Scientist: Exposed strand edges offer backbone hydrogen bonds, but a binder must also suit the greasy and charged side chains around them. That is the problem posed by this site on exosporium protein C from Bacillales.

The target is: MPHITTFIYSEETKNTPNNKLNVINPLNVFRPAFVPGMFSFSVTFGVIGIDVTEKGHTVRIKFSSSDKRDEPIIDTEDLSLENIPSETATLPPNLRGIMGSLDFRNVVMRAEGEYFTEIFVDGDKLGEYPIYVLAGDQG

The starting minibinder is: DILFFSVKVDIDENGNLIFLVRYSNGKYLIRLISRDEDGNKIIEDYYFIDDDDDDDIDYYFEDGKLYIYIN

Modelled complex:
Amino acid sequence: MPHITTFIYSEETKNTPNNKLNVINPLNVFRPAFVPGMFSFSVTFGVIGIDVTEKGHTVRIKFSSSDKRDEPIIDTEDLSLENIPSETATLPPNLRGIMGSLDFRNVVMRAEGEYFTEIFVDGDKLGEYPIYVLAGDQG
Amino acid sequence: DILFFSVKVDIDENGNLIFLVRYSNGKYLIRLISRDEDGNKIIEDYYFIDDDDDDDIDYYFEDGKLYIYIN
Repeated sequence: MPHITTFIYSEETKNTPNNKLNVINPLNVFRPAFVPGMFSFSVTFGVIGIDVTEKGHTVRIKFSSSDKRDEPIIDTEDLSLENIPSETATLPPNLRGIMGSLDFRNVVMRAEGEYFTEIFVDGDKLGEYPIYVLAGDQG
Repeated sequence: DILFFSVKVDIDENGNLIFLVRYSNGKYLIRLISRDEDGNKIIEDYYFIDDDDDDDIDYYFEDGKLYIYIN
């Protein structure tokens, strides 16, 4: 059964040539200079329990305001996961999975309050991750 | 065996969503999500393979057309 092992909001995530992710400046709260306004951020997450030697797996990521759950600000729709040849796999199937990062640029935050990210695998919601937006300078 | 992927999420001048997805197996997907004049969602997917790890794939819009290039 797939489950999320890691979820981080941050200012940036950088990929390295050796398939490693560097999460830069993790965030507990989004602090745009003003609201309404634009804010850029990154999401990094990991899932195990997806056998990536199989074709046909999907992932979908949504970002929404809690006030408008049925009108996501960002919705990737189903993204087909690529697969690897089964003969090259070295992990047991229950430990196979994905690591994903999303770099959201200039997202319009129309109000202060609660926002959230939802992650779906094969159409099933695996998790929901809140983040609060509070405009202004950090004092 | 962990498949890595990354997504750049952008919004063009007309409010359309652009996703540049890079998979660790060297494949790329550019997905454009837009709406027609009746409000119906349109999803357009463009698949690419890049065997050169030093190259960057990027995009821009001009006159309503998506241009994809390698830096």

How do they meet?

Colleague: Every structure and outcome here is a computed prediction, with no measurement behind it. The binder's first strand pairs with the target from Gly97 to Arg105, while its next strands cover the target's Ile74 to Glu82.

Scientist: What happens with serine 6 to threonine and isoleucine 43 to tyrosine in the binder?

Colleague: That variant is predicted to be strongly deleterious. Position 6 loses its hydrogen bond to the target's Asn15, and position 43 stops packing against the target's Glu77. Either loss could be responsible.

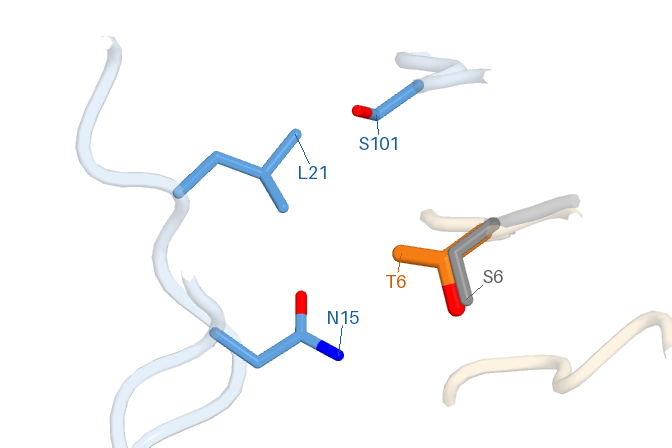
Serine 6 to threonine near target Asn15, Leu21 and Ser101, with the old side chain gray, the new orange and target residues blue. These views use one predicted model apiece and draw its polar contacts as dashes; the description keeps to bonds found in a majority of the models.

Scientist: And leucine 17 to serine with arginine 31 to leucine?

Colleague: The prediction is neutral. Position 17 gives up only a glancing contact. Leucine at 31 cannot keep arginine's hydrogen bonds to the target backbone at Thr76 and Asp78, so these seem dispensable here.

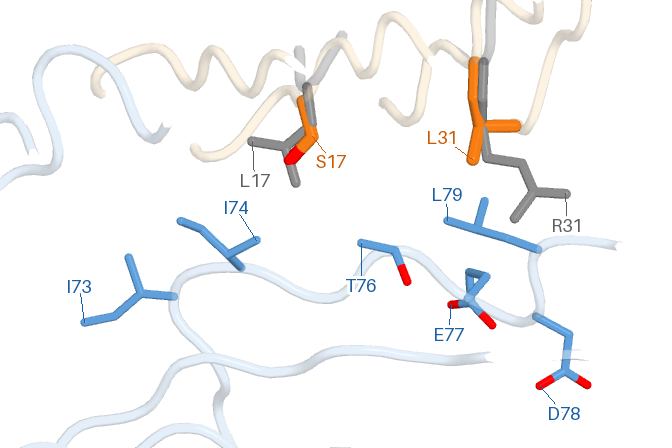
Leucine 17 to serine and arginine 31 to leucine near target Ile73, Ile74 and Thr76 to Leu79.

Scientist: Phenylalanine 4 to leucine, in the pairing strand?

Colleague: It is predicted to be neutral. Leucine still lies against the target's Asn19 and Leu21, trading Met99 for Lys20, so a ring appears unnecessary.

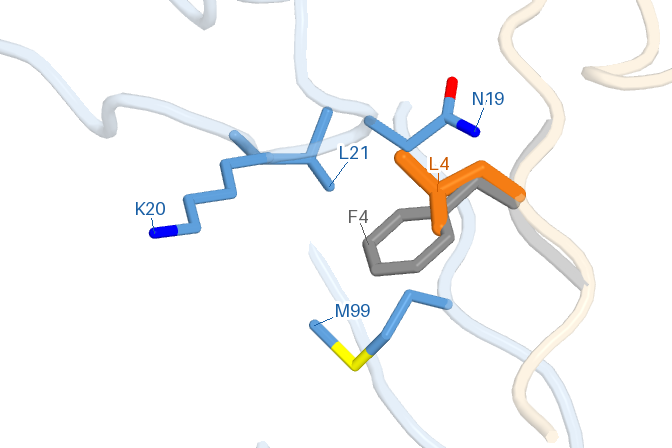
Phenylalanine 4 to leucine near target Asn19, Lys20, Leu21 and Met99.

Scientist: What about phenylalanine 19 to arginine with isoleucine 43 to leucine?

Colleague: Together they are predicted to be deleterious. Leu43 keeps the contact with the target's Glu77. Arg19 hydrogen-bonds to the target's Thr76 backbone but abandons Ile74. Lost hydrophobic cover is a plausible cause, though the replacements are not separated.

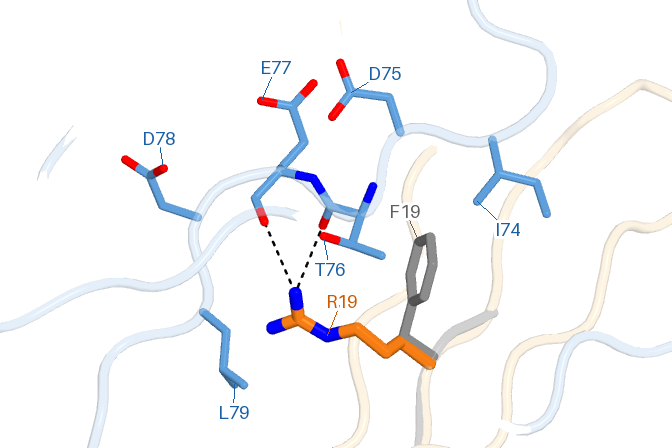
Phenylalanine 19 to arginine beside target Ile74 to Leu79.

Scientist: Valine 21 to leucine, in the second strand?

Colleague: A deleterious replacement, by prediction. Valine rests on the target's Leu79, whereas leucine finds no steady partner. The shorter, beta-branched shape probably fits better.

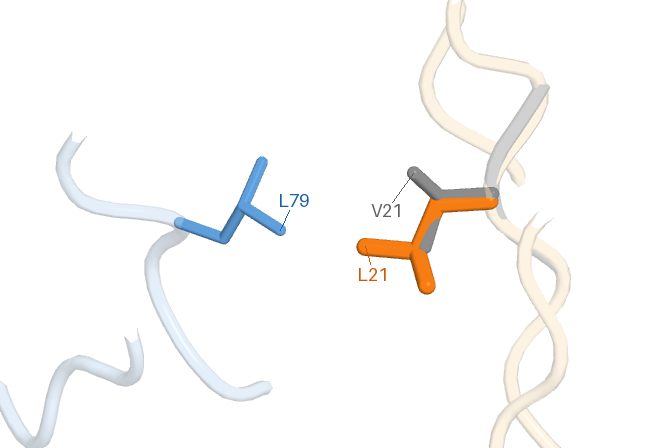
Valine 21 to leucine beside target Leu79.

Scientist: How do aspartate 1 to glycine and isoleucine 2 to leucine fare?

Colleague: They come out neutral in the prediction. Glycine sheds aspartate's packing, its hydrogen bonds to the target's Thr90 and Leu91, and its salt bridge to Arg96. Leu2 touches less of the target too. Backbone pairing with the target's Gly97 survives, which may suffice.

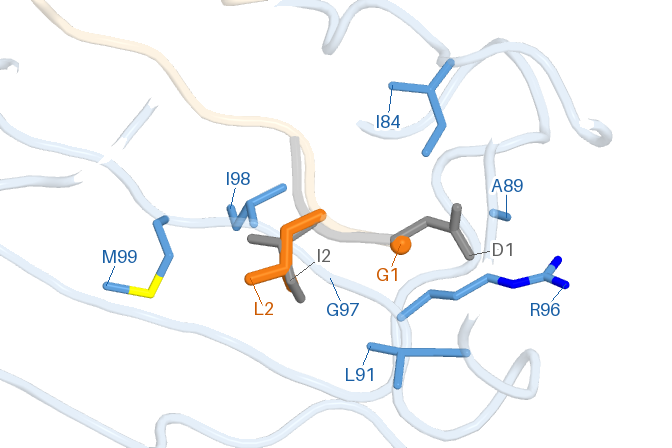
Aspartate 1 to glycine and isoleucine 2 to leucine near target Ile84, Ala89, Leu91 and Arg96 to Met99.

Scientist: Isoleucine 2 to threonine with lysine 27 to isoleucine?

Colleague: Predicted to be neutral. Thr2 still meets the target's Ile98 and Met99. Ile27 packs against the target's Glu82 without lysine's salt bridge, suggesting that this charge pair contributes little.

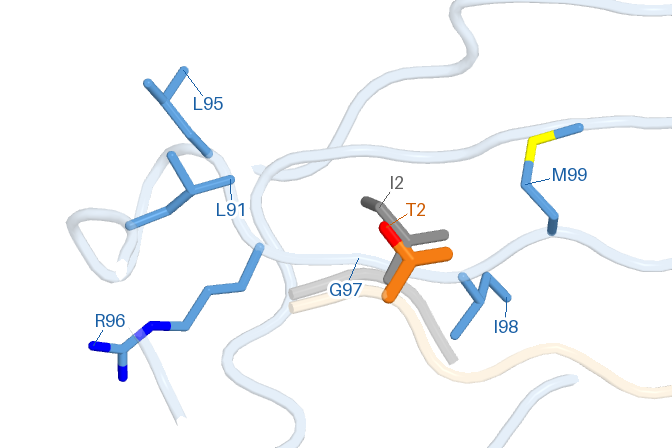
Isoleucine 2 to threonine near target Leu91 and Leu95 to Met99.

Scientist: And phenylalanine 5 to leucine?

Colleague: This variant is expected to be neutral. The ring reaches the target's Phe45 and Val59. Leucine falls short of them but retains Ile98, Gly100 and the backbone pairing, apparently enough.

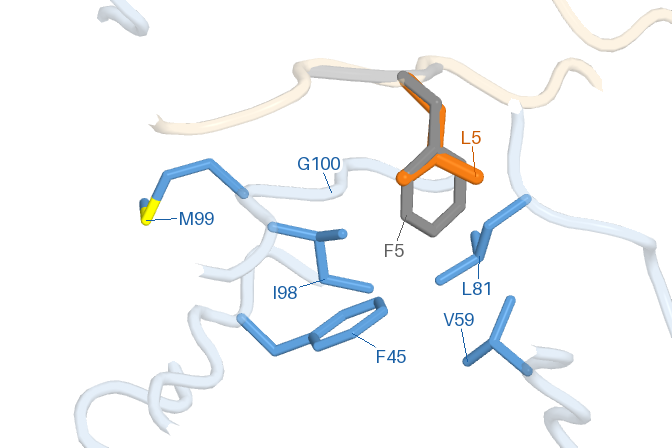
Phenylalanine 5 to leucine near target Phe45, Val59, Leu81 and Ile98 to Gly100.

Scientist: Leucine 17 to methionine?

Colleague: The predicted effect is neutral. Methionine settles onto the target's Ile74, which leucine only grazes, without evident benefit.

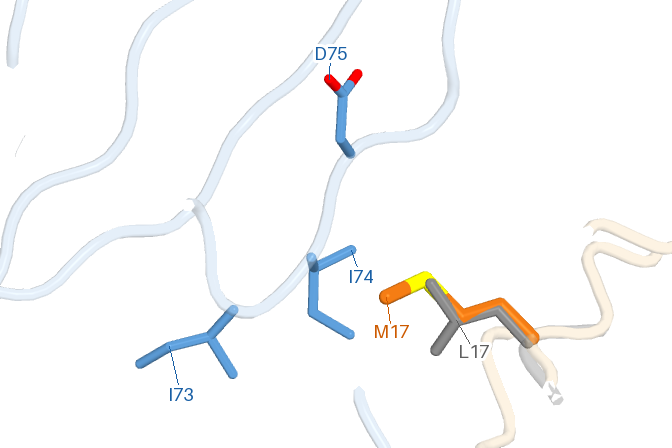
Leucine 17 to methionine near target Ile73, Ile74 and Asp75.

Scientist: Leucine 17 to lysine?

Colleague: That is predicted to be beneficial, and it joins the parent sequence. Lysine's hydrocarbon stem lies against the target's Ile74. Methionine also packs there, so this contact alone cannot explain the gain. Positive charge might help on an acidic binder facing an acidic stretch, but no salt bridge from Lys17 appears.

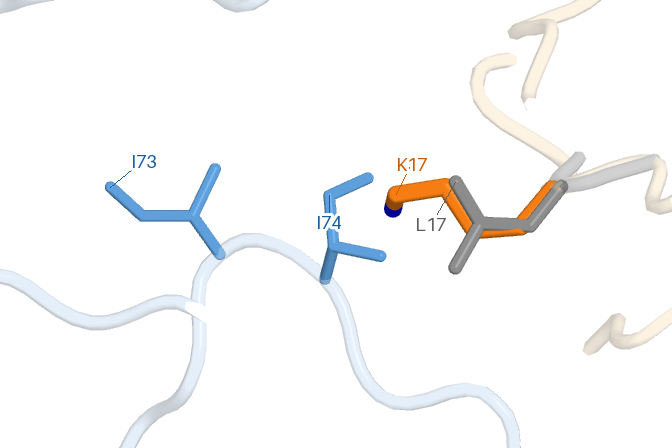
Leucine 17 to lysine near target Ile73 and Ile74.

Scientist: On that parent, lysine 8 to glutamate with arginine 31 to glutamine?

Colleague: The prediction is strongly deleterious, and the binder's placement becomes too uncertain to read contacts. In the parent, Lys8 brushes the target's Asp103 and Arg31 bonds to the backbone of its acidic loop. Since leucine is tolerated at 31, I suspect repulsion from Glu8 or the combined loss of positive charge.

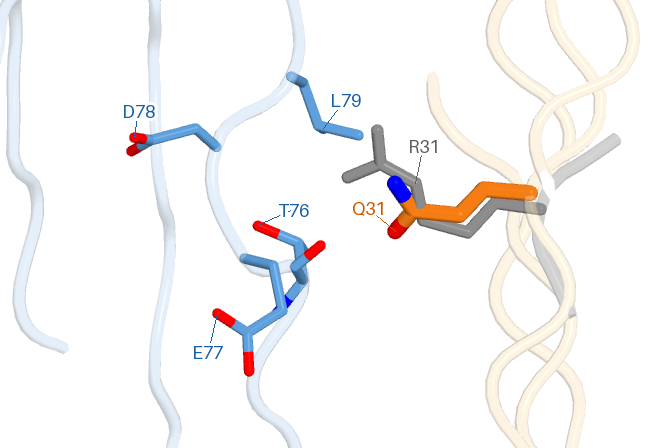
Arginine 31 to glutamine near target Thr76 to Leu79.

Scientist: Phenylalanine 4 to glutamine with phenylalanine 5 to glycine?

Colleague: This pair is predicted to be strongly deleterious. Gln4 gains hydrogen bonds to the target backbone from Asn19 to Leu21, but Gly5 loses all side-chain packing and its pairing with the target's Met99. Glycine likely leaves a cavity and loosens the strand, although glutamine may share the blame.

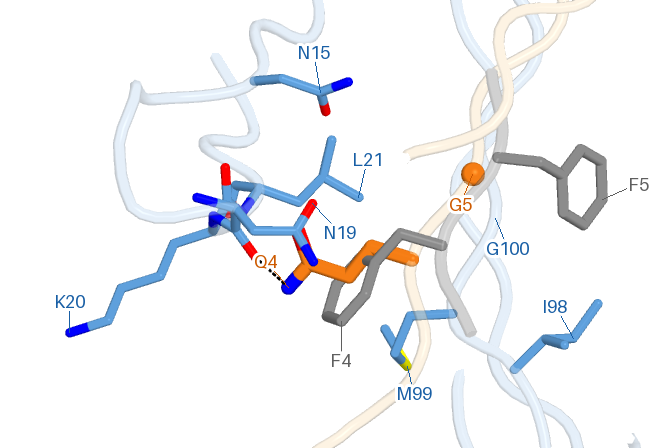
Phenylalanine 4 to glutamine and phenylalanine 5 to glycine near target Asn19 to Leu21 and Ile98 to Gly100.

Scientist: Serine 6 to lysine?

Colleague: Deleterious, according to the prediction. Lysine gains a salt bridge to the target's Asp103 and a hydrogen bond to its Thr13 backbone, but loses Asn15. Threonine also loses that bond, so serine's small hydroxyl-bearing side chain may fit especially well.

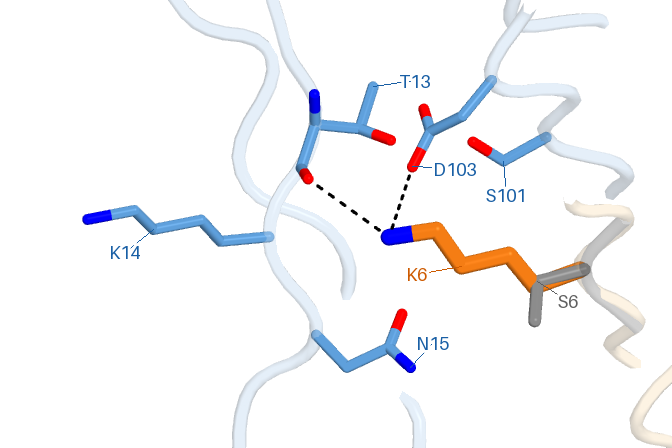
Serine 6 to lysine near target Thr13 to Asn15, Ser101 and Asp103.

Scientist: Aspartate 50 to histidine with aspartate 53 to proline?

Colleague: They are predicted to be beneficial, and both enter the parent sequence. Neither loop position touches the target steadily, before or after, so direct contacts offer no explanation. Thinning a cluster of negative charges or stiffening the loop might help.

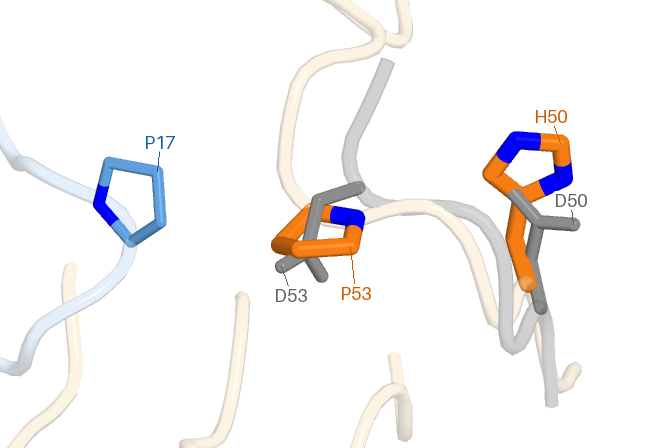
Aspartate 50 to histidine and aspartate 53 to proline, with target Pro17.

Scientist: Isoleucine 2 to methionine with isoleucine 33 to leucine?

Colleague: The variant is predicted to be deleterious. Met2 loses the target's Leu91, Arg96 and Met99, while Leu33 keeps its Glu77. Other variants tolerate reduced packing at position 2, so the cause is unclear. Both replacements remove beta-branching, which generally favors strands.

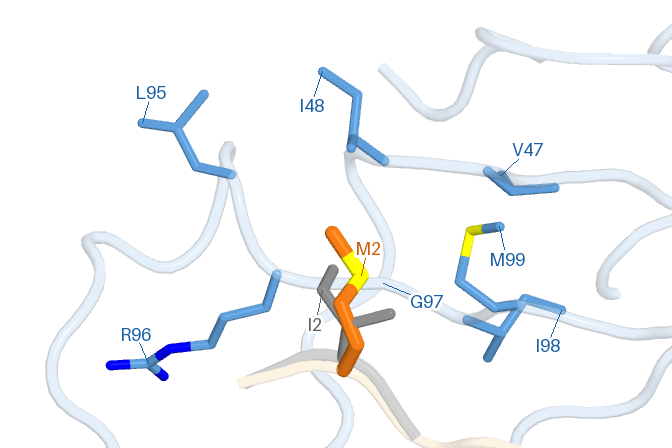
Isoleucine 2 to methionine near target Val47, Ile48 and Leu95 to Met99.

Scientist: Aspartate 1 to asparagine with leucine 3 to tyrosine?

Colleague: Here the prediction is neutral. Asn1 keeps aspartate's contacts and adds a hydrogen bond to the target's Thr88 backbone. Tyr3 loses the target's Ile84 but preserves Val52, Glu82 and the strand pairing, so little seems to change.

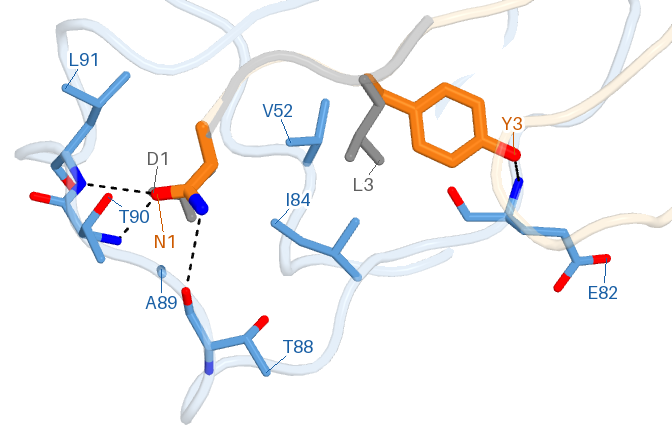
Aspartate 1 to asparagine and leucine 3 to tyrosine near target Val52, Glu82, Ile84 and Thr88 to Leu91.

Scientist: Phenylalanine 5 to tyrosine with serine 24 to phenylalanine?

Colleague: These are predicted to be beneficial and are carried forward. Tyr5 leaves the target's Phe45 and Val59 for Leu81, and its hydroxyl bonds to the Glu82 backbone. Phe24 exchanges serine's hydrogen bonds with the target's Glu82 for packing on Glu82 and Ile84. Both plausibly secure this loop, but neither can be credited alone.

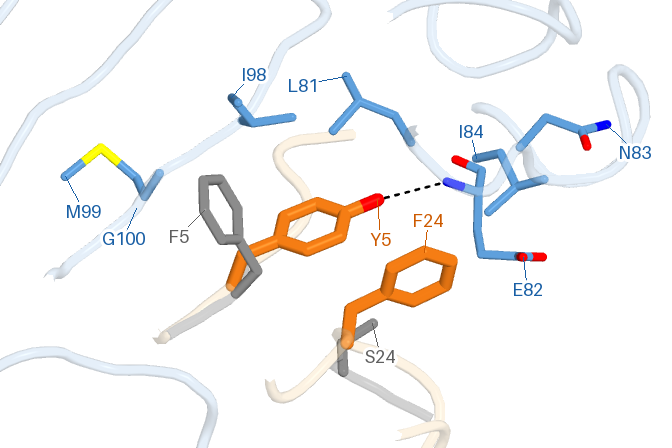
Phenylalanine 5 to tyrosine and serine 24 to phenylalanine near target Leu81 to Ile84 and Ile98 to Gly100.

Scientist: Which design comes out best overall?

Colleague: That one, carrying Tyr5, Lys17, Phe24, His50 and Pro53. It is predicted to be far better than the start, with a confidently modelled interface.

Its sequence is: DILFYSVKVDIDENGNKIFLVRYFNGKYLIRLISRDEDGNKIIEDYYFIHDDPDDDIDYYFEDGKLYIYIN

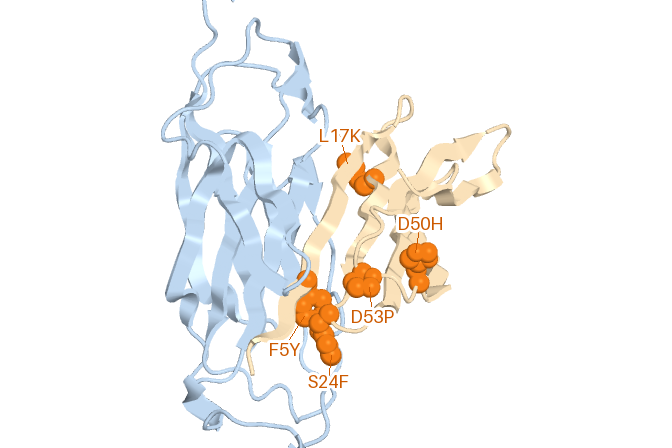
The final complex, with the target pale blue, the binder pale orange and side chains that differ from the start as orange spheres.

Scientist: So what does this target want from a binder?

Colleague: The predictions favor a first strand paired through binder positions 1, 3, 5, 7 and 9, with sizeable hydrophobic or aromatic side chains at 3 to 5 and serine at 6 facing the target's Asn15. They favor the binder's Phe19 over the target's Ile74, Val21 against Leu79, and Tyr5 together with Phe24 along Leu81 to Ile84. Lysine at 17 and a less acidic loop around 50 to 53 are also preferred, for less certain reasons.

They argue against lysine at 6 and leucine at 21. On the evidence of paired replacements only, they also discourage glycine at 5, glutamate at 8, arginine at 19, and trading away the isoleucines at 33 and 43. An added salt bridge or hydrogen bond does not reliably help, and preserving strand pairing and a close side-chain fit appears to matter more.